The starting design was a 119-residue nanobody that lay against the strands of its target, a DUF4258 domain-containing protein from Pseudonocardiaceae, mainly through its CDR3 loop.

Target sequence: MQVIYSGHAKRRMRQRGITDSDVRACLGNPQLRIVSGESTVYQGGVGSRTLKVMVASDRDTDAMKFVITTVWRGDDDDD

Starting nanobody: QVQLVESGGGLVQPGGSLRLSCAASGSLSGLKHMGWYRQAPGEQRESVASMSDSGTTKYADSVKGRFTISRDNAKNTVALQMNSLKPEDTAVYYCHAFLIRSGDPFFYWGQGTQVTVSS

Co-folded model of the target and the binder:
């Protein structure tokens, strides 16, 4: 499975300490999948934490995911 | 914080009708859609119907033509009209809101309302 990141996603990952491995763990075994128009959000466990990964719905296939942004659950503010 | 409160669930005979309502309180800034999910015992929660902030609706194939989602003028309340109910529609129905704020996704869920279609 190919995972491609937007520039925004890369910045958020750096800021939030989220790695490609964390994103792949969430996408590979999601607890919840929410489709909202052009965006699809996956939520899944990564170690003891829970990650939300938002992908472009039109670039979300078994072979490829395009990640728009990602955030830890409970880290919704940018403090 | 957003709080969602469902109402209108109950027991109904096959072929009957129910109307669910969901009232949202708190700030809905960044709202992308509101709608309804359902979960039967031992199953995963599934989407039933949703309405986007622009008014676009979507329905699960199993409910098309029988269920209608609508929104009040204030856009803080959504309703689900359920007609021609079948035993397979039996589930807990959850109101759901999806918001994007500062580029991040937020999910809110109601506590659920039981719908039972008894043959």

The structures and outcomes here are all predictions, with no affinity measurements behind them. Numbering runs sequentially along each chain and follows no antibody scheme.

In CDR3, His96, Phe98, Ile100, Pro105 and Phe107 covered a largely hydrophobic patch that included target Ile34, Val41, Met54 and Val71. Framework Trp109 joined them, while Asp104 reached the target's helix and His33 of CDR1 met target Ser36. A script chose the substitutions, always in the nanobody and always on the running best.

The first step, Asp104 to Asn, Pro105 to Asn and Phe107 to Gln, scored far below the start. Asp104 had formed a salt bridge with target Arg16, and both rings had rested on target Val41. The variant had no reliable pose, perhaps because neutral amides supplied neither charge nor hydrophobic cover.

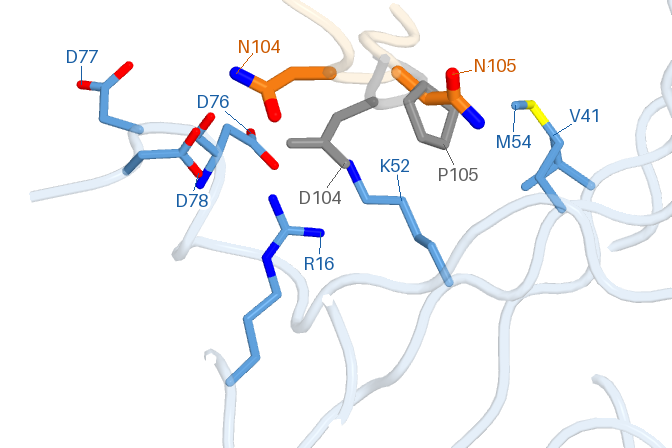
Asp104 to Asn and Pro105 to Asn, overlaid on the earlier pose near target Arg16 and Val41, with old side chains gray, new ones orange and target residues blue. Each close-up shows one of several predicted models, with close polar atoms joined by dashes; the text follows the consensus of the predictions, so the two can differ.

His33 to Trp, Phe98 to Leu and Ser102 to Trp were together predicted to be severely damaging. His33 had hydrogen-bonded to target Ser36, Phe98 had touched target Ser36 and Val41, and Ser102 had shared a backbone hydrogen bond with target Arg12. No convincing complex emerged; the tryptophans may have been too bulky.

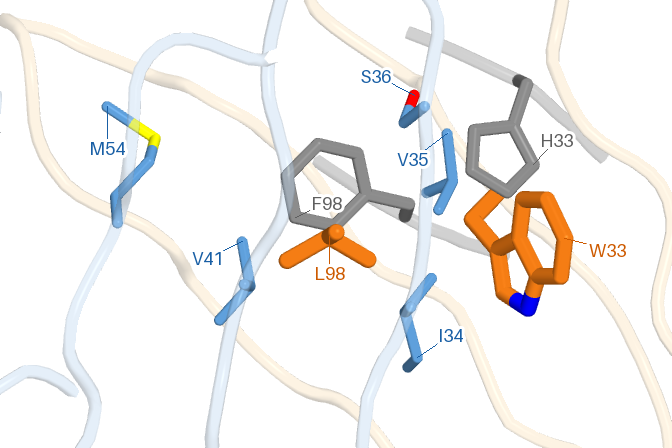
His33 to Trp and Phe98 to Leu, beside target Ser36 and Val41.

Next, Ile100 to Phe, Asp104 to Glu and Phe107 to Val scored far below the start, with no settled placement. Glutamate kept the charge that had faced target Arg16 but lengthened its reach, while the other substitutions may have spoiled the fit against target Met54 and Ile34.

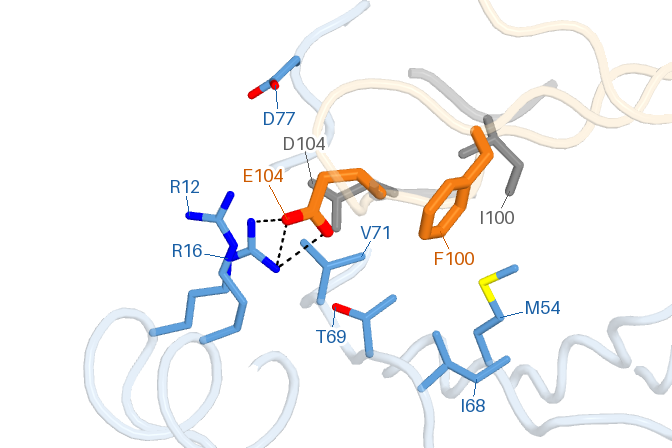
Asp104 to Glu and Ile100 to Phe, near target Arg16 and Met54.

His96 to Lys, Gly103 to Lys and Phe106 to Met were predicted to be very damaging, leaving the pose uncertain. His96 had leaned on target Ile34 and Phe106 on target Asp76, whereas Gly103 had only grazed the surface. Burying a lysine against isoleucine could have been costly.

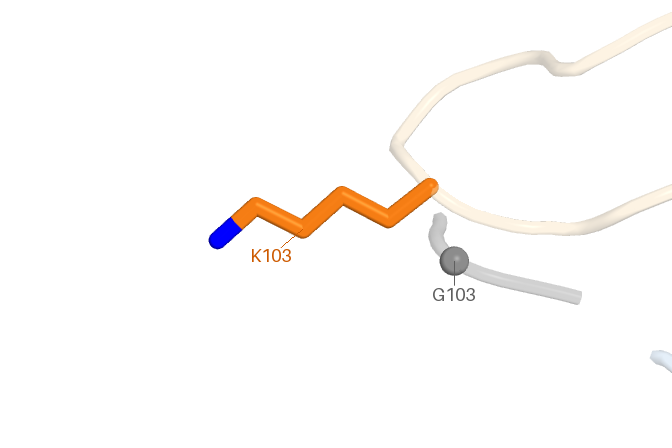
Gly103 to Lys, overlaid on the earlier pose, with no target residue close enough to draw.

With His96 to Leu, Asp104 to Tyr and Phe107 to Trp, the design scored far below the start and could not be placed reliably. Tyrosine offered target Arg16 no countercharge, and tryptophan may have crowded target Ile34 and Val41.

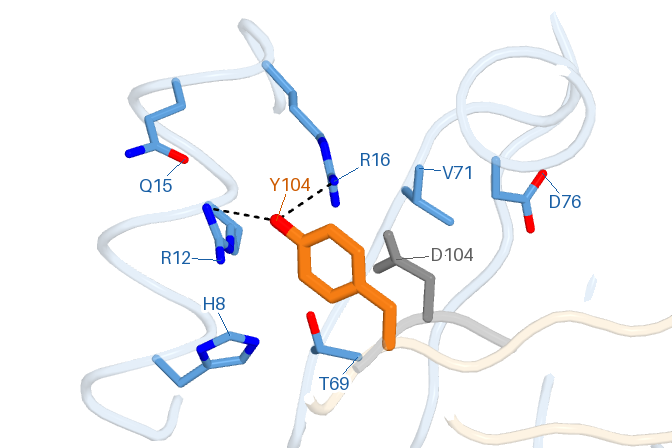
Asp104 to Tyr, among target Arg12, Gln15 and Arg16.

The prediction for Phe98 to Leu, Gly103 to Asn and Pro105 to Val was strongly damaging. Pro105 had nestled among target Val41, Met54 and Val71, with a backbone hydrogen bond to target Lys52. Glycine permits unusual turns and proline restrains the backbone, so a reshaped loop might explain the unresolved pose.

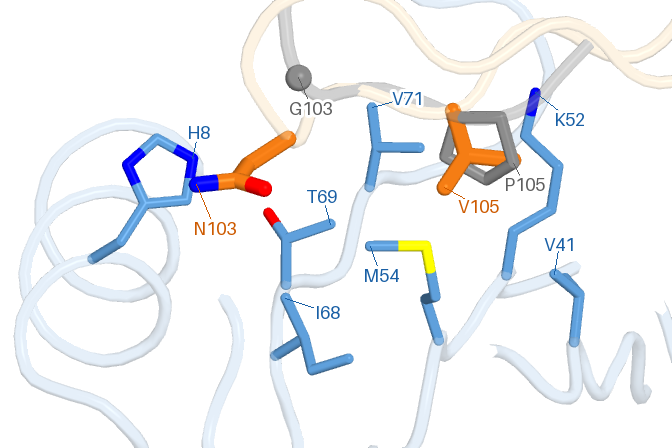
Pro105 to Val and Gly103 to Asn, near target Val41, Met54 and Val71.

Lys32 to Ser, Pro105 to Phe and Phe106 to Ile scored far below the start, without a dependable complex. Lys32 in CDR1 had scarcely reached target Ser36, so the likelier trouble was a large ring in proline's place or altered packing on target Asp76.

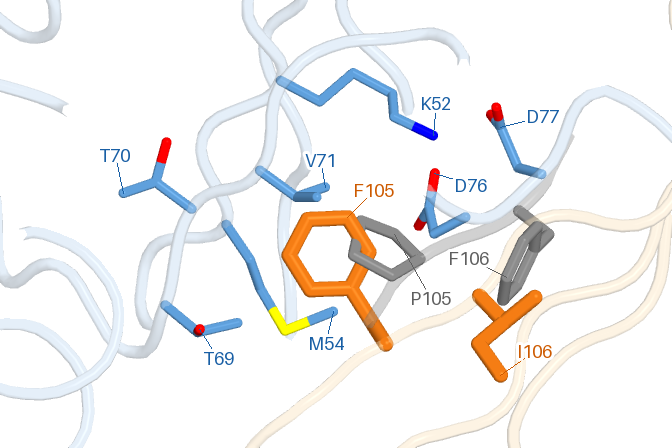
Pro105 to Phe and Phe106 to Ile, beside target Met54, Val71 and Asp76.

His33 to Gln, Phe106 to Tyr and Tyr108 to Lys were predicted to be advantageous, and all were carried forward. Gln33 still touched target Ser36 but now hydrogen-bonded to the backbone of target Val35, and Tyr106 kept a ring on target Asp76. Where Tyr108 had lacked a steady partner, Lys108 formed a salt bridge with target Asp78. A positive charge plausibly suited that acidic tail, though no substitution was tested alone.

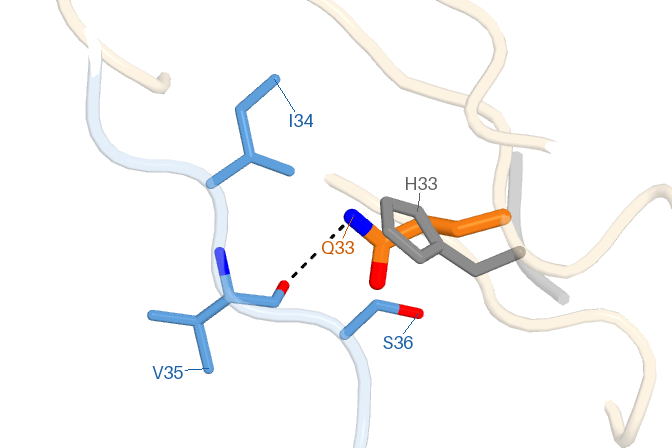
His33 to Gln, alongside target Ile34, Val35 and Ser36.

Ile100 to Val, Ser102 to Thr and Asp104 to Asn scored far below this new running best. These modest substitutions shortened the side chain facing target Met54, added a branch near target Arg12 and neutralized the partner of target Arg16. Any of them might have unsettled the pose.

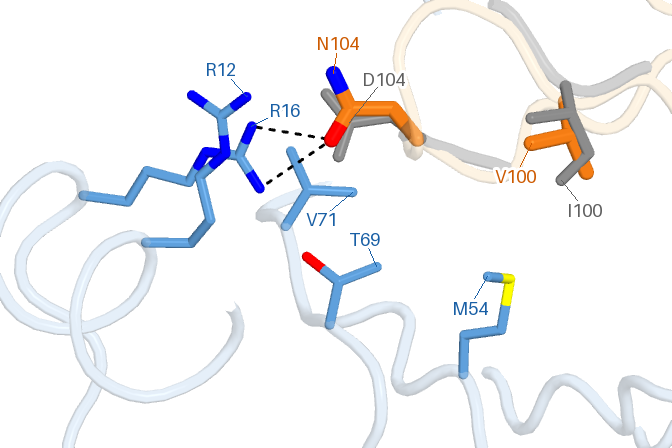
Asp104 to Asn and Ile100 to Val, near target Arg16 and Met54.

Then Lys32 to Thr, Asp104 to Val and Tyr106 to His were predicted to be highly damaging, with no trustworthy placement. Asp104 had both touched target Val71 and paired with target Arg16, and valine could at most preserve the packing. Histidine also offered target Asp76 a smaller ring.

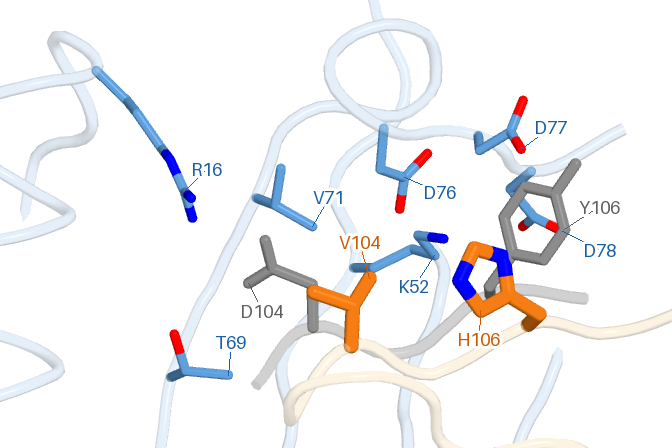
Asp104 to Val and Tyr106 to His, with target Arg16, Val71 and Asp76.

A step combining Phe98 to Trp, Asp104 to Glu and Phe107 to Thr scored far below the running best. Phe107 had spanned target Ile34, Val41, Gln43 and Lys52, a surface probably too broad for threonine. With the pose unresolved, this could not be separated from the longer acid or the larger ring.

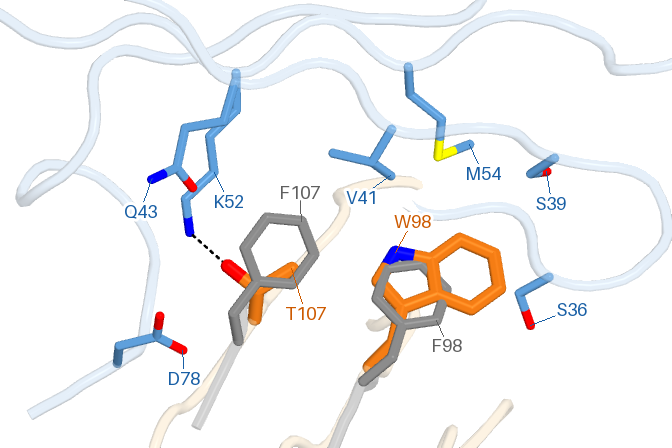
Phe107 to Thr and Phe98 to Trp, near target Val41, Gln43 and Lys52.

Gln33 to His, Pro105 to Val and Lys108 to Tyr were predicted to be severely damaging. Two were reversions, removing the side chains that had bonded to target Val35 and Asp78. Since the start had held a pose with His33 and Tyr108 and this variant did not, suspicion fell on losing the proline from the hydrophobic patch.

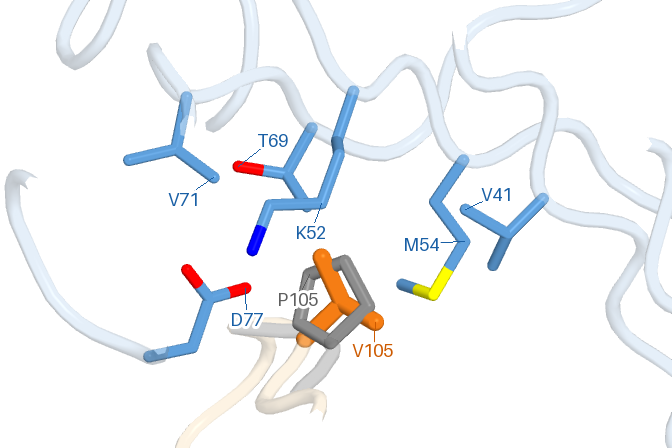
Pro105 to Val, among target Val41, Lys52, Met54 and Val71.

After Phe98 to Tyr, Ser102 to Asn and Asp104 to Leu, the design scored far below the running best and had no clear orientation. Leucine could not form a salt bridge with target Arg16, and the added hydroxyl may have sat poorly near target Val41.

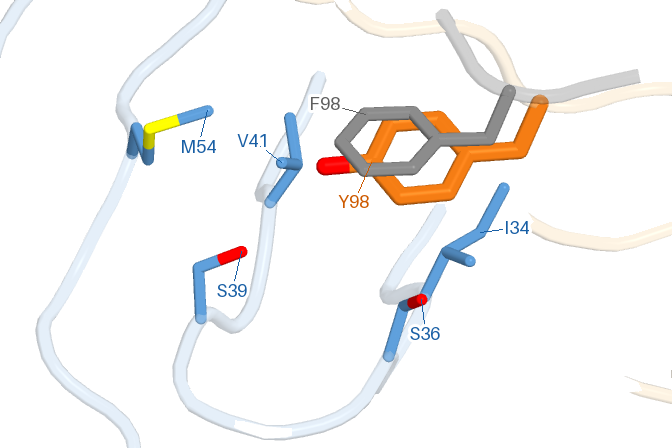
Phe98 to Tyr, beside target Ser36 and Val41.

Gln33 to Glu, Thr57 to Ala and Lys108 to Tyr scored below the running best. Glu33 stayed against target Ser36 but lost the hydrogen bond to target Val35, possibly because glutamate lacks glutamine's donor group. Tyr108 only brushed the acidic tail, and the salt bridge was gone. Position 57, in CDR2, had no lasting contact either way.

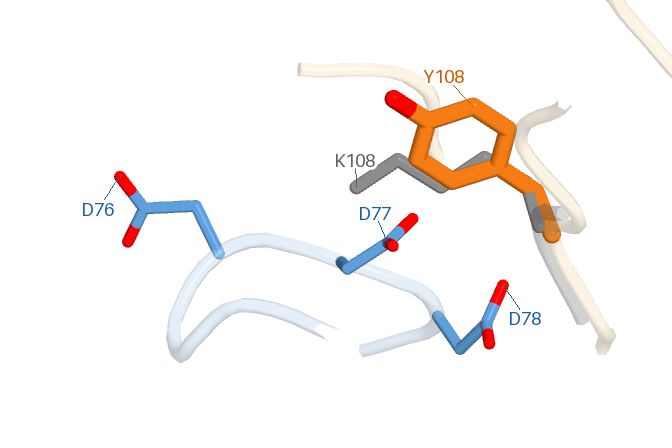
Lys108 to Tyr, near target Asp76, Asp77 and Asp78.

Gln33 to Leu, Tyr106 to Phe and Lys108 to Tyr were predicted to be damaging. Leu33 touched target Ser36, both rings lay on the tail, and Lys32 gained a backbone hydrogen bond with target Ser36. However, the bonds to target Val35 and Asp78 disappeared, and Pro105 left target Met54. Packing apparently did not make up for the lost polar pairings.

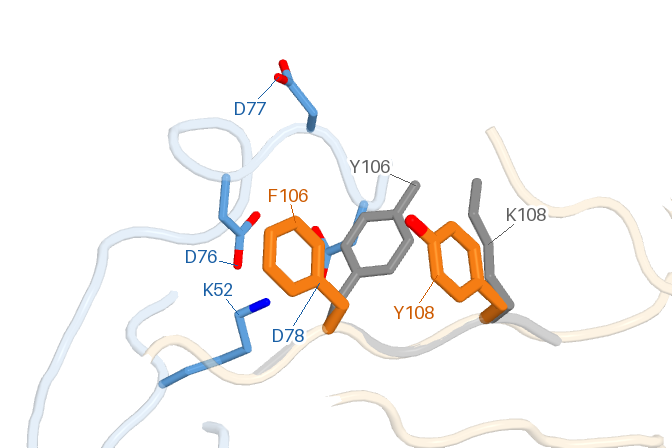
Lys108 to Tyr and Tyr106 to Phe, beside target Asp76, Asp77 and Asp78.

Together, Phe98 to Tyr, Pro105 to Arg and Phe107 to Tyr scored far below the running best. Each original residue had touched target Val41, so adding hydroxyls and a charge around that nonpolar spot may explain why no credible pose remained.

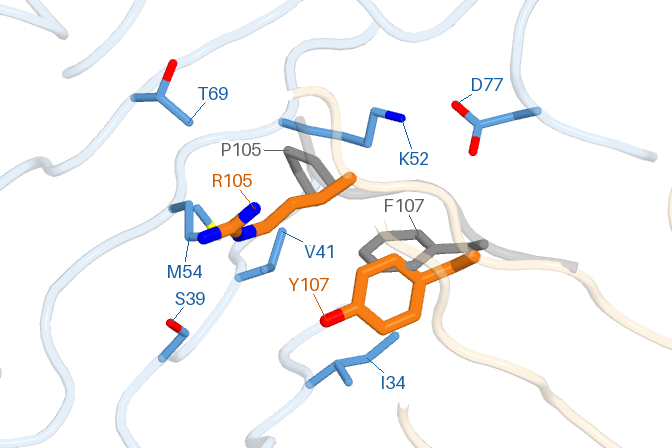
Phe107 to Tyr and Pro105 to Arg, overlaid on the earlier pose near target Ile34, Val41 and Lys52.

Lys58 to Arg, Phe98 to Leu and Phe107 to Leu scored above the running best, and all were kept. In CDR2, Arg58 rested on target Val35, which lysine had hardly reached. Leu98 held target Val41 but released target Ser36, to which Gln33 gained a hydrogen bond. Leu107 gave up target Val41 and Lys52, retained its contacts with target Ile34, Gln43 and Asp77, and added a backbone-to-backbone hydrogen bond with target Asp78. Ile100 drew away from target Met54.

Smaller hydrophobic side chains may have let the interface settle differently. Leu98 had also appeared in two very damaging combinations, a reminder that a group's outcome is no verdict on each member.

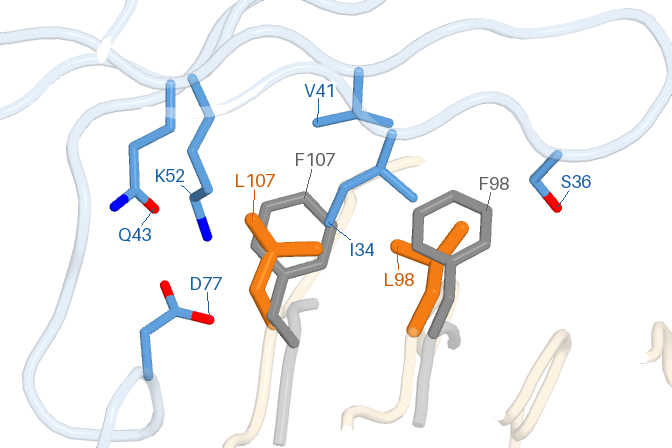
Phe107 to Leu and Phe98 to Leu, among target Ile34, Val41 and Gln43.

Ile100 to Trp, Asp104 to Leu and Tyr106 to Glu were predicted to be very damaging, and the placement became uncertain. Target Arg16 lost its acidic partner, glutamate was probably repelled where tyrosine had lain on target Asp76, and tryptophan added bulk near target Met54.

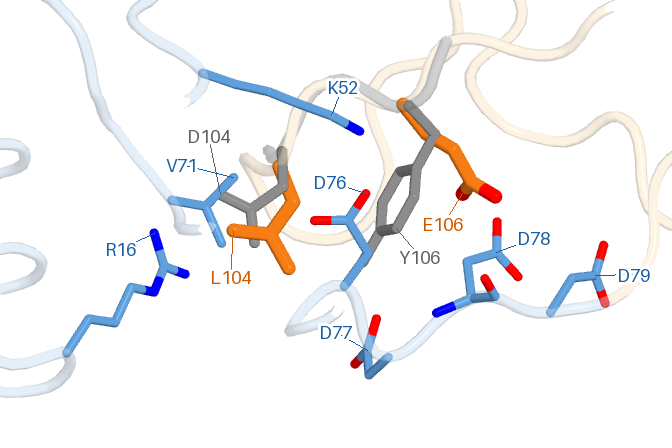
Asp104 to Leu and Tyr106 to Glu, near target Arg16 and Asp76.

Ile100 to Thr, Tyr106 to Gln and Leu107 to Ile scored below the running best. Thr100 had no steady contact, Gln106 merely skimmed the tail, and Ile107 kept target Ile34 but lost target Gln43 and Asp77. Although Lys108 reached target Asp79, Gln33 lost its hydrogen bond to target Ser36 and Pro105 its packing on target Lys52 and Val71, suggesting a wider loosening.

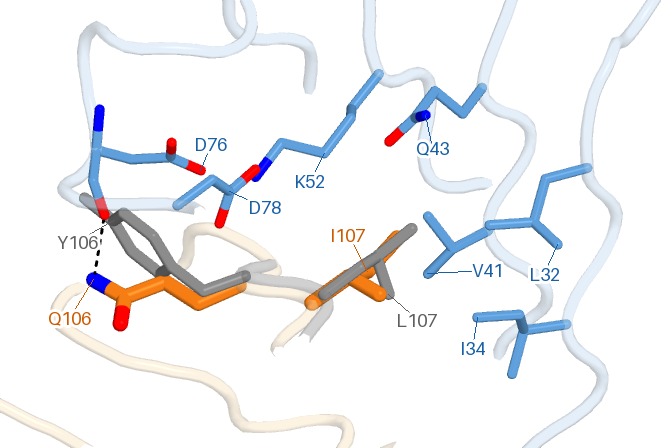
Leu107 to Ile and Tyr106 to Gln, with target Ile34, Gln43 and Asp76.

The best design overall carried Gln33, Arg58, Leu98, Tyr106, Leu107 and Lys108, and it scored far above the start.

Final nanobody: QVQLVESGGGLVQPGGSLRLSCAASGSLSGLKQMGWYRQAPGEQRESVASMSDSGTTRYADSVKGRFTISRDNAKNTVALQMNSLKPEDTAVYYCHALLIRSGDPYLKWGQGTQVTVSS

Its interface was modelled with confidence, with framework Tyr37 on target Ile34 and Trp109 on target Leu32. In this model Lys108 hydrogen-bonded to the backbone of target Asp76, so its earlier salt bridge may not have been a fixed feature.

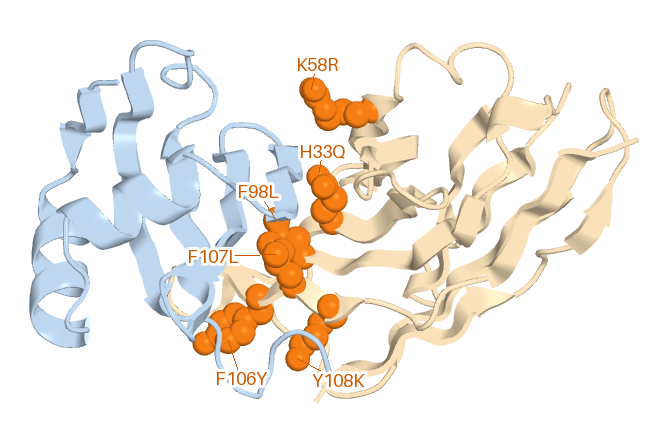
The whole final complex, with the target pale blue, the binder pale orange and side chains that differ from the start as orange spheres.

For this target, the predictions favored a CDR3 with a short acid at 104 facing target Arg16, and proline at 105 against target Val41, Lys52 and Val71. They favored nonpolar side chains at 98 and 107 over the strands, with leucines in the best combination, and an aromatic ring at 106 with lysine at 108 along the acidic tail. Outside CDR3, the preferred design placed a hydrogen-bonding glutamine at 33 and arginine at 58 by target Val35.

Because substitutions always came in groups, each preference remained an inference. Within that limit, the predictions argued against replacing Asp104, even with glutamate, against giving up Pro105, and against bringing polar groups or tryptophan onto the hydrophobic patch at 98 and 107, or negative charge toward the target's tail.